The target was an S1 RNA-binding domain-containing protein from Bacillota, possibly a single domain of it.

Target sequence (residues written without a prefix): MSIEVGNKLKGKVTGIKKFGAFVELPEGKSGLVHISEVADNYVEKVEDHLSVGDEVEVKVLSIADDGKISLSIKKAKDRPR

Starting antibody Fv (H: for heavy, L: for light, each numbered sequentially): VH: QVQLVQSGAEVKKPGSSVKVSCKASGGTIKNLAISWVRQAPGQGLEWMGWIIRIWGLENYAQKFQGRVIITADESSNTAYMELNSLKSEDTAVYYCAKYGDSSASTFLDELSGGLGIWGQGTMVTVSS VL: DIVLTQTPLSLPVSLGDQASISCRSSQSLLSSDGNNYLHWYLQKPGQSPKLLIYKASNRASGVPDRFSGSGSGTDFTLKISRVEAEDLGVYFCSQDDGDDDPTFGAGTKLELK

Predicted complex (target, then binder):
Amino acid sequence: MSIEVGNKLKGKVTGIKKFGAFVELPEGKSGLVHISEVADNYVEKVEDHLSVGDEVEVKVLSIADDGKISLSIKKAKDRPR
Amino acid sequence: QVQLVQSGAEVKKPGSSVKVSCKASGGTIKNLAISWVRQAPGQGLEWMGWIIRIWGLENYAQKFQGRVIITADESSNTAYMELNSLKSEDTAVYYCAKYGDSSASTFLDELSGGLGIWGQGTMVTVSS
Amino acid sequence: DIVLTQTPLSLPVSLGDQASISCRSSQSLLSSDGNNYLHWYLQKPGQSPKLLIYKASNRASGVPDRFSGSGSGTDFTLKISRVEAEDLGVYFCSQDDGDDDPTFGAGTKLELK
Repeated sequence: MSIEVGNKLKGKVTGIKKFGAFVELPEGKSGLVHISEVADNYVEKVEDHLSVGDEVEVKVLSIADDGKISLSIKKAKDRPR
Repeated sequence: QVQLVQSGAEVKKPGSSVKVSCKASGGTIKNLAISWVRQAPGQGLEWMGWIIRIWGLENYAQKFQGRVIITADESSNTAYMELNSLKSEDTAVYYCAKYGDSSASTFLDELSGGLGIWGQGTMVTVSS
Repeated sequence: DIVLTQTPLSLPVSLGDQASISCRSSQSLLSSDGNNYLHWYLQKPGQSPKLLIYKASNRASGVPDRFSGSGSGTDFTLKISRVEAEDLGVYFCSQDDGDDDPTFGAGTKLELK
């Protein structure tokens, strides 16, 4: 699956911050799952839901001019068409 | 390579406000992680806050909470730091600085690499 | 806040000397990812700080190999193997993981005897 807005990809958590989790994607790309995009319910701490090394499915929300990628774990769980 | 150029020196009266600008070239300000750091004459460095505009993230040092506003304007490619209710103790050189340098391969590496690129500093003098 | 204590506060040297500067943290800086988020900066007179060492031991781009950093947890050292005139100034350590509030040490002034 290519890295395009709306696509779902498998990735690996590489970093945990208070504001979200960094996820490595194919082709050496990386994106951020903001804390609000980690789960359907309110997430108080990212580290309670994710750990470095976790494999996750993410949906690409946006790609910035310099290639920074915004991702969602919760929206990746929506059923595809 | 990213460069940061700051606005010129300012002289202010107590109770007023100052807004220091930090213009980026060689990069897009909304995609950079920018910290603001000040240094009183003859003193050390004091972190004030940071901004990552593209993800709507900002963080302020407790000491400055309520007095400092850090913003970034995409159209001018400029970050700003506004400090309100100025006191003589706010006399300092104010720096903007970007996390990482051009050698970082990911944004996580960029954030992990310290403040790699600094503006030239802006002297703000608060006197009555 | 994490307090960083630098020693010495002033370090007089002759050119060609080895110099060693200590930074001690009130809390461990070793993150769960295995990195120590401790950085070193040099501020020359009249200039902005310049990053020298990041994550305890990695030299920033363009920094000569006479600068080296070491340490883990709470105790960190910056060494200069042969001091040159351009190395004079104030050295700051800083803890900064790009997430929590960074802090700085008070600085160590490297100056000629």

All structures described here, and every gain, loss or lack of change, were computed rather than measured.

Trial 1 made H:L57Q and L:D99Y in the starting design, the first reference. H:L57 in CDR-H2 had rested on F19, while L:D99 in CDR-L3 had lain against K17, K18 and F19 and hydrogen-bonded to the K18 backbone. Predicted binding was greatly reduced. The variant could not be placed reliably on the target, so neither its contacts nor each edit's share of the loss could be established.

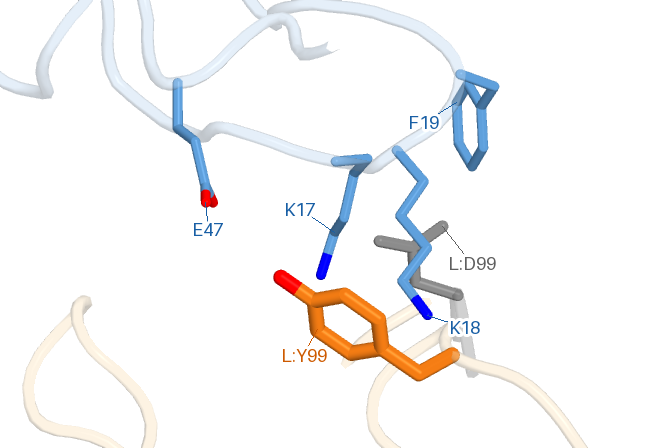
L:D99Y near K17, K18 and F19, with the variant laid onto the earlier pose; close-ups show old side chains in gray, new ones in orange and target residues in blue. Each close-up shows one of several predicted models, with close polar atoms joined by dashes; only those that persist from model to model count as bonds in the text.

Trial 2 tested H:L108I in CDR-H3, where the leucine had touched T14 and F22. The edit was computed to be unfavorable. Isoleucine kept F22 but lost T14, perhaps because branching nearer the backbone shortened its reach.

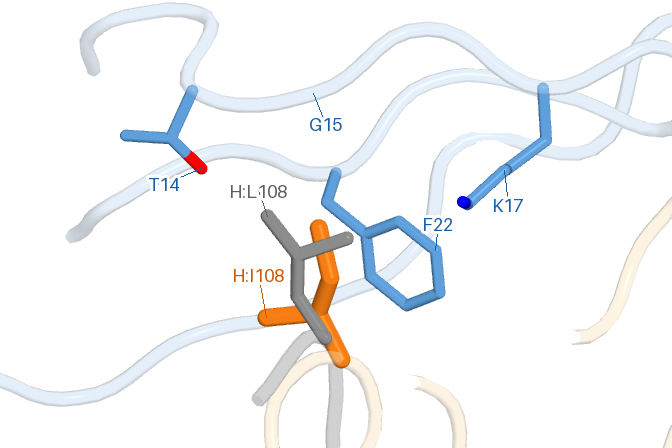
H:L108I with T14 and F22.

Trial 3 paired H:E110Q with L:D100W. H:E110 in CDR-H3 had only grazed K68, and L:D100 in CDR-L3 had formed a salt bridge with K18. Predicted affinity was much lower. Glutamine found no stable partner, tryptophan merely leaned on K18, and H:T106 left S30, although H:I54 gained K68. Removing two negative charges near lysines, or adding a bulky ring, could have been responsible.

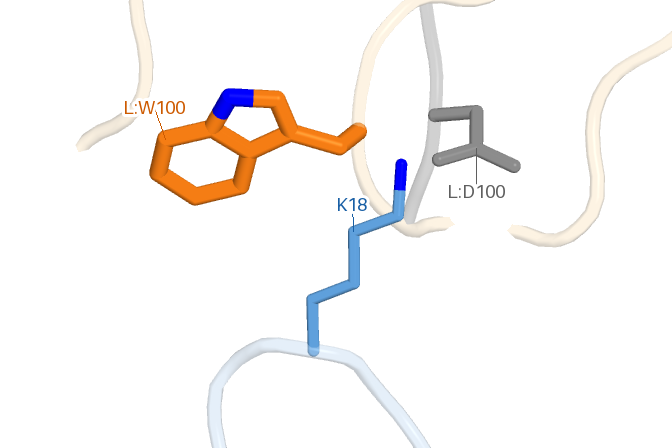
L:D100W beside K18.

Trial 4 combined H:N31S and H:W55Y. H:N31 in CDR-H1 had touched and hydrogen-bonded to D66, with a backbone hydrogen bond to K68. H:W55 in CDR-H2 had covered F22, L32 and K68 and hydrogen-bonded to S70. Predicted binding was improved, and this variant became the reference. Serine kept both hydrogen bonds and packed against K68 instead of D66, and L:D100 settled against K18. Tyrosine lay on L32, K68 and S70 and hydrogen-bonded to the I69 backbone, a plausible anchor, though this trial could not apportion the gain.

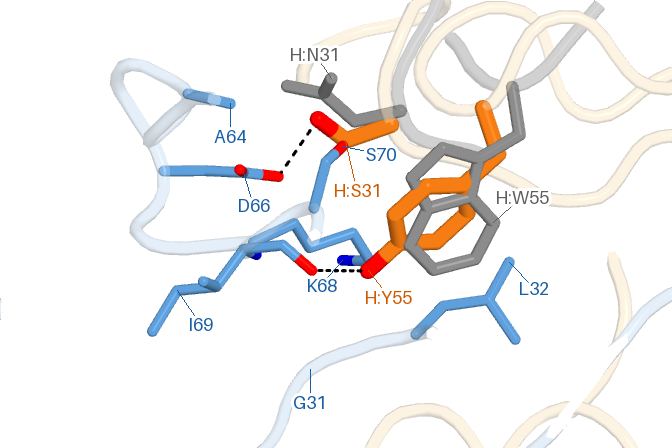
H:W55Y and H:N31S among L32, D66, K68, I69 and S70.

Trial 5 introduced H:L108G and L:G98L. The leucine had contacted T14 and F22, and the CDR-L3 glycine had just brushed F19. Together the edits were computed to be unfavorable. H:G108 only skimmed S30. L:L98 reached F19, but L:D99 lost that residue and L:D100 no longer packed against K18. The new hydrophobic contact apparently did not make up for those given up.

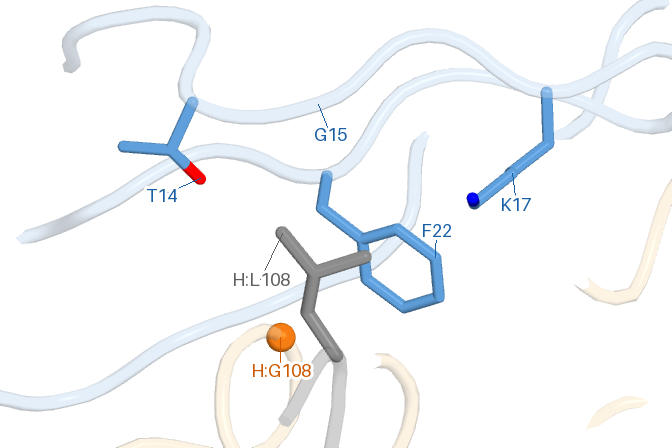
H:L108G with T14 and F22.

Trial 6 made H:L108M and H:E110Y, replacing the leucine on T14 and F22 and the glutamate at the edge of K68. Predicted binding was sharply reduced. Methionine held no lasting contact, tyrosine lay on F22 and K68, and H:L111 moved from F22 to F19. L:D99 lost F19, and L:D100 lost its packing on K18. The added ring may have crowded its neighbors off F22, but the edits were not separated.

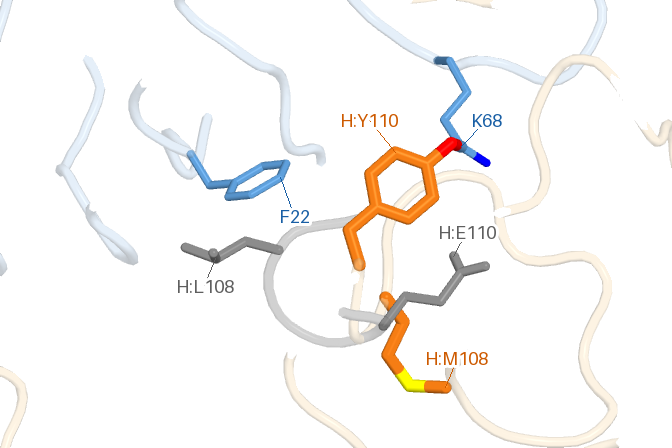
H:L108M and H:E110Y near F22 and K68, with the old binder laid onto the new pose.

Trial 7 tested H:S31T. The serine had hydrogen-bonded to D66 and met K68 through packing and a backbone hydrogen bond. Predicted affinity was essentially unchanged, and serine stayed. Threonine kept the D66 bond and touched both residues but lacked the backbone bond, suggesting that a small polar group facing D66 was enough.

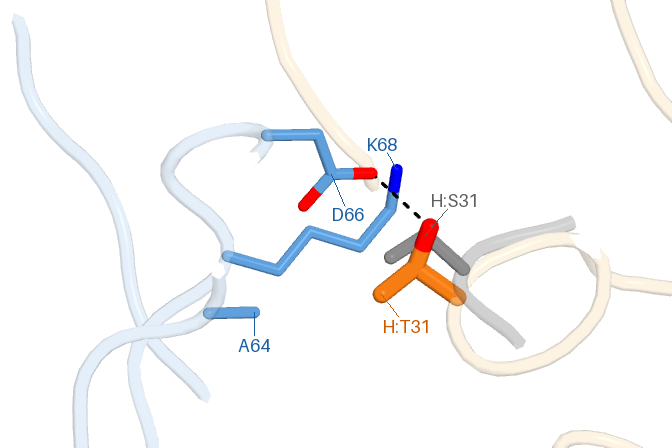
H:S31T with D66 and K68.

Trial 8 joined H:F107I to H:L108I. In CDR-H3, the phenylalanine had lain against F22 and K68, and the leucine against T14 and F22. The pair was computed to be strongly unfavorable. H:I107 reached the same partners, H:I108 missed T14, and H:Y55 lost its bond to I69. Since H:L108I alone had cost less on the earlier reference, removing the aromatic ring probably added to the penalty.

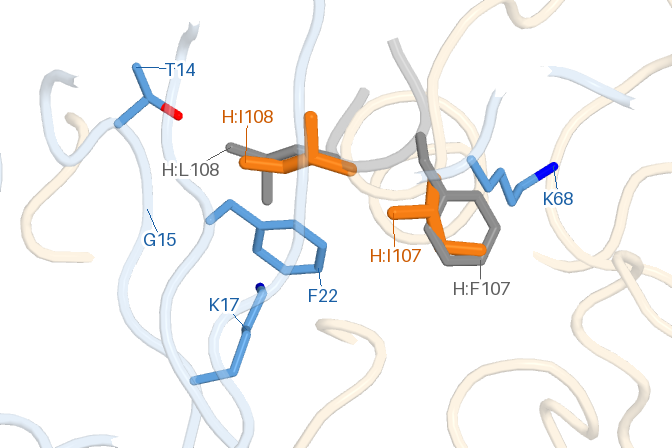
H:F107I and H:L108I with T14, F22 and K68.

Trial 9 made L:D97L in CDR-L3, where the aspartate had formed a backbone hydrogen bond with K17. Predicted affinity was lower. Leucine made no persistent contact, and L:D99 lost its hold on K17 and K18 and came close to the like-charged E47. The aspartate side chain may have helped to shape the loop.

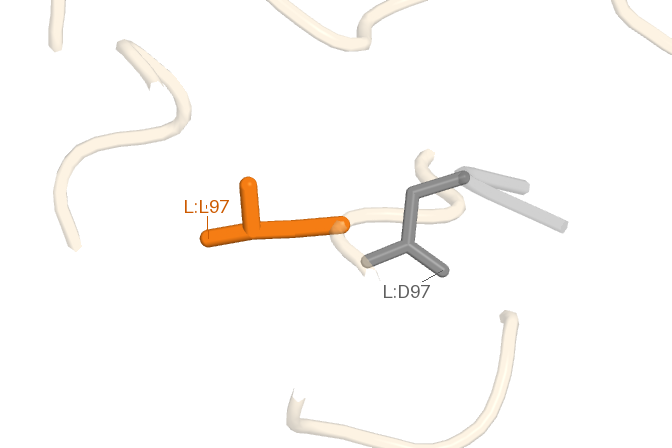
L:D97L, with no target residue near enough to be drawn.

Trial 10 tried H:L108S at the leucine touching T14 and F22. This reduced predicted binding. Serine retained only F22, and a short polar side chain probably covered that hydrophobic surface less well.

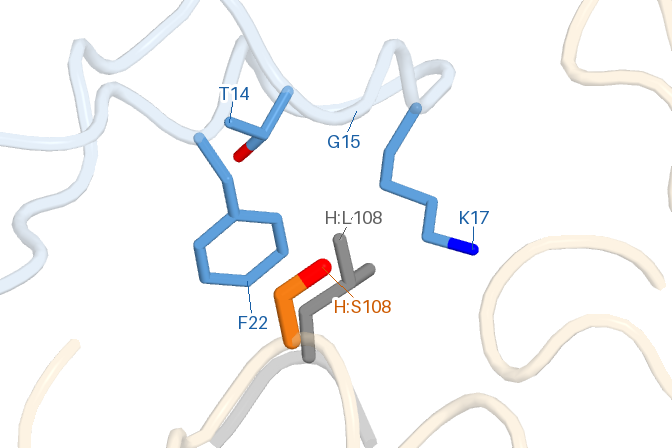
H:L108S with T14 and F22.

Trial 11 tested L:D97G, again replacing the residue whose backbone bonded to K17. The change was computed to be unfavorable. Glycine had no stable contact, and L:D99 lost K17 and its bond to K18 while approaching E47. L:D101 gained a salt bridge with K18, and H:S31 no longer packed against K68. That leucine and glycine behaved alike pointed to the missing aspartate, rather than to size.

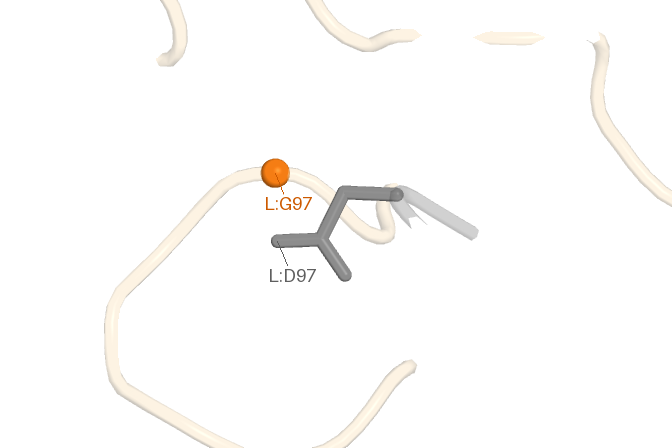
L:D97G, with no target residue within drawing range.

Trial 12 introduced L:D100N, where the aspartate had rested against K18 in a salt bridge. The effect was computed to be about neutral, and aspartate was retained. Asparagine hydrogen-bonded to K18, so a similarly sized polar partner seemed sufficient without the charge.

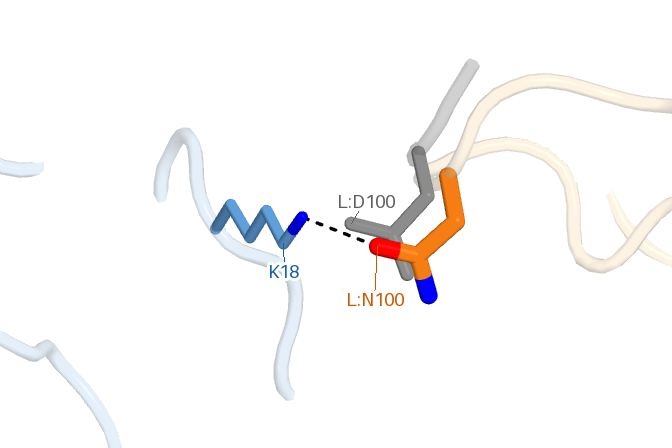
L:D100N beside K18.

Trial 13 made the reversion H:Y55W. The tyrosine had contacted L32, K68 and S70 and hydrogen-bonded to the I69 backbone. Predicted affinity was lower. Tryptophan lay on F22 and L32 and bonded to S70, giving up K68 and I69. This isolated a benefit of tyrosine, likely because its hydroxyl could reach the target's backbone.

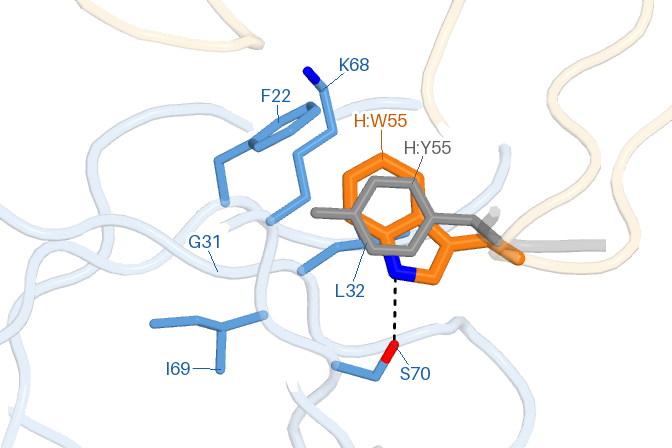
H:Y55W among F22, L32, K68, I69 and S70.

Trial 14 tested H:I54F in CDR-H2, where the isoleucine had touched A64 and K68. The edit was computed to be favorable and was carried into a new reference. Phenylalanine spread over S62, I63, A64, K68, I69 and S70, and its broad ring probably covered these strands more fully. H:I52 gained K68 and H:L57 gained H34, while packing was lost between H:S31 and K68, H:L108 and T14, and L:D100 and K18.

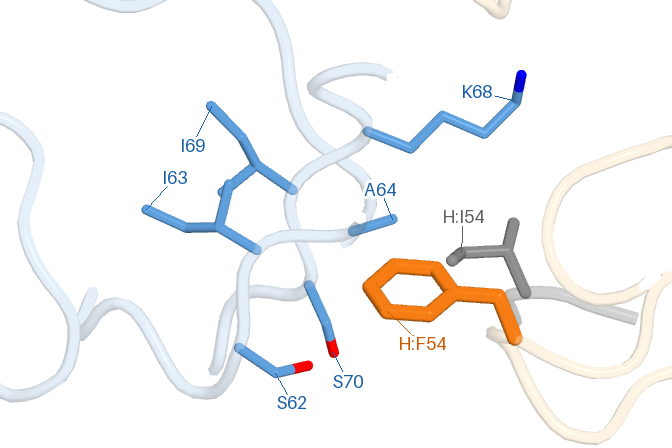
H:I54F with S62, I63, A64, K68, I69 and S70.

Trial 15 made H:F107Y at the ring lying against F22 and K68. Predicted binding was reduced. Tyrosine kept both partners, and H:I52 lost K68. The hydroxyl may have been awkward to accommodate, though the contacts offered little explanation.

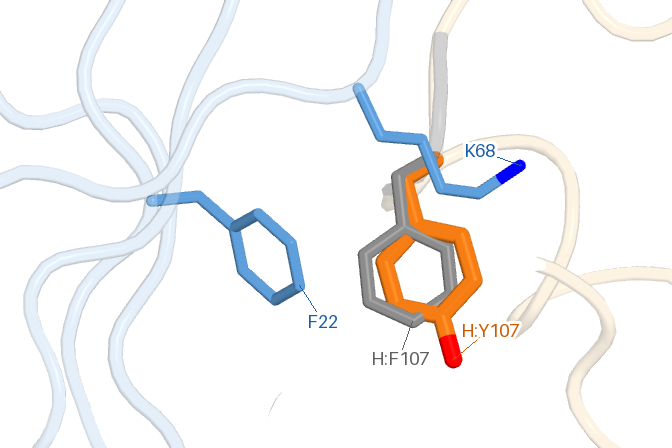
H:F107Y with F22 and K68.

Trial 16 tried H:L108F, where the leucine now touched only F22. Predicted binding was about the same, so leucine remained. Phenylalanine contacted K17 as well as F22, but H:L111 lost F22, and the two changes may have offset each other.

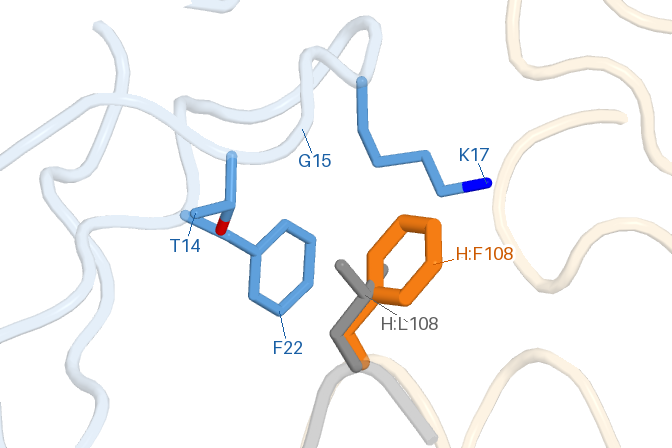
H:L108F with K17 and F22.

Trial 17 introduced H:L57I, where the leucine had rested on F19 and H34. Predicted affinity was higher, and the variant became the reference. Isoleucine had the same partners, while H:L111 shifted from F22 to F19. A closer hydrophobic fit around F19 was possible, but the contacts did not clearly account for the gain.

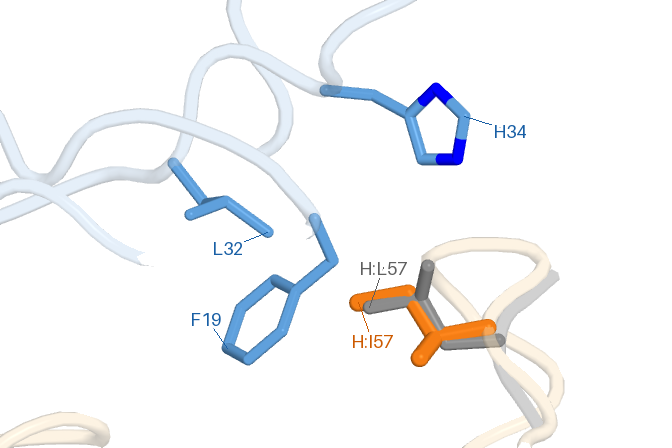
H:L57I with F19, L32 and H34.

The best design carried H:N31S, H:I54F, H:W55Y and H:L57I. Its interface was modelled with confidence, and its predicted binding was greatly improved over the start.

Final sequence: VH: QVQLVQSGAEVKKPGSSVKVSCKASGGTIKSLAISWVRQAPGQGLEWMGWIIRFYGIENYAQKFQGRVIITADESSNTAYMELNSLKSEDTAVYYCAKYGDSSASTFLDELSGGLGIWGQGTMVTVSS VL: DIVLTQTPLSLPVSLGDQASISCRSSQSLLSSDGNNYLHWYLQKPGQSPKLLIYKASNRASGVPDRFSGSGSGTDFTLKISRVEAEDLGVYFCSQDDGDDDPTFGAGTKLELK

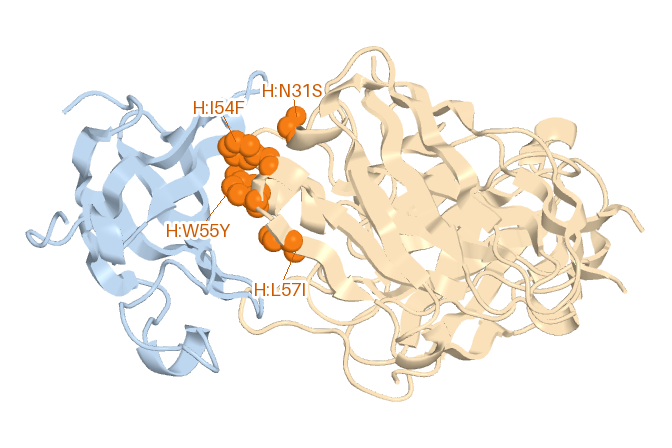
The whole final complex, with the target in pale blue, the binder in pale orange and the side chains that differ from the start as orange spheres.

On the target's strands, the predictions favored aromatic coverage: phenylalanine at H:54 across S62 to A64 and K68 to S70, tyrosine at H:55 reaching L32 and the I69 backbone, and phenylalanine at H:107 against F22 and K68. Beside these, they favored isoleucine at H:57 on F19 and H34, and leucine or phenylalanine at H:108 on F22. H:W50 and H:L111 also covered F19 but were never varied.

At the charged edges, the predictions favored small polar residues: serine or threonine at H:31 for D66, aspartate at L:97 to support the loop along K17 and K18, and aspartate or asparagine at L:100 for K18. They disfavored tryptophan at H:55, tyrosine at H:107, isoleucine or serine at H:108, and leucine or glycine at L:97. L:D99 and H:E110, which ended in a salt bridge with K68, also seemed worth keeping, although both were changed only in paired edits.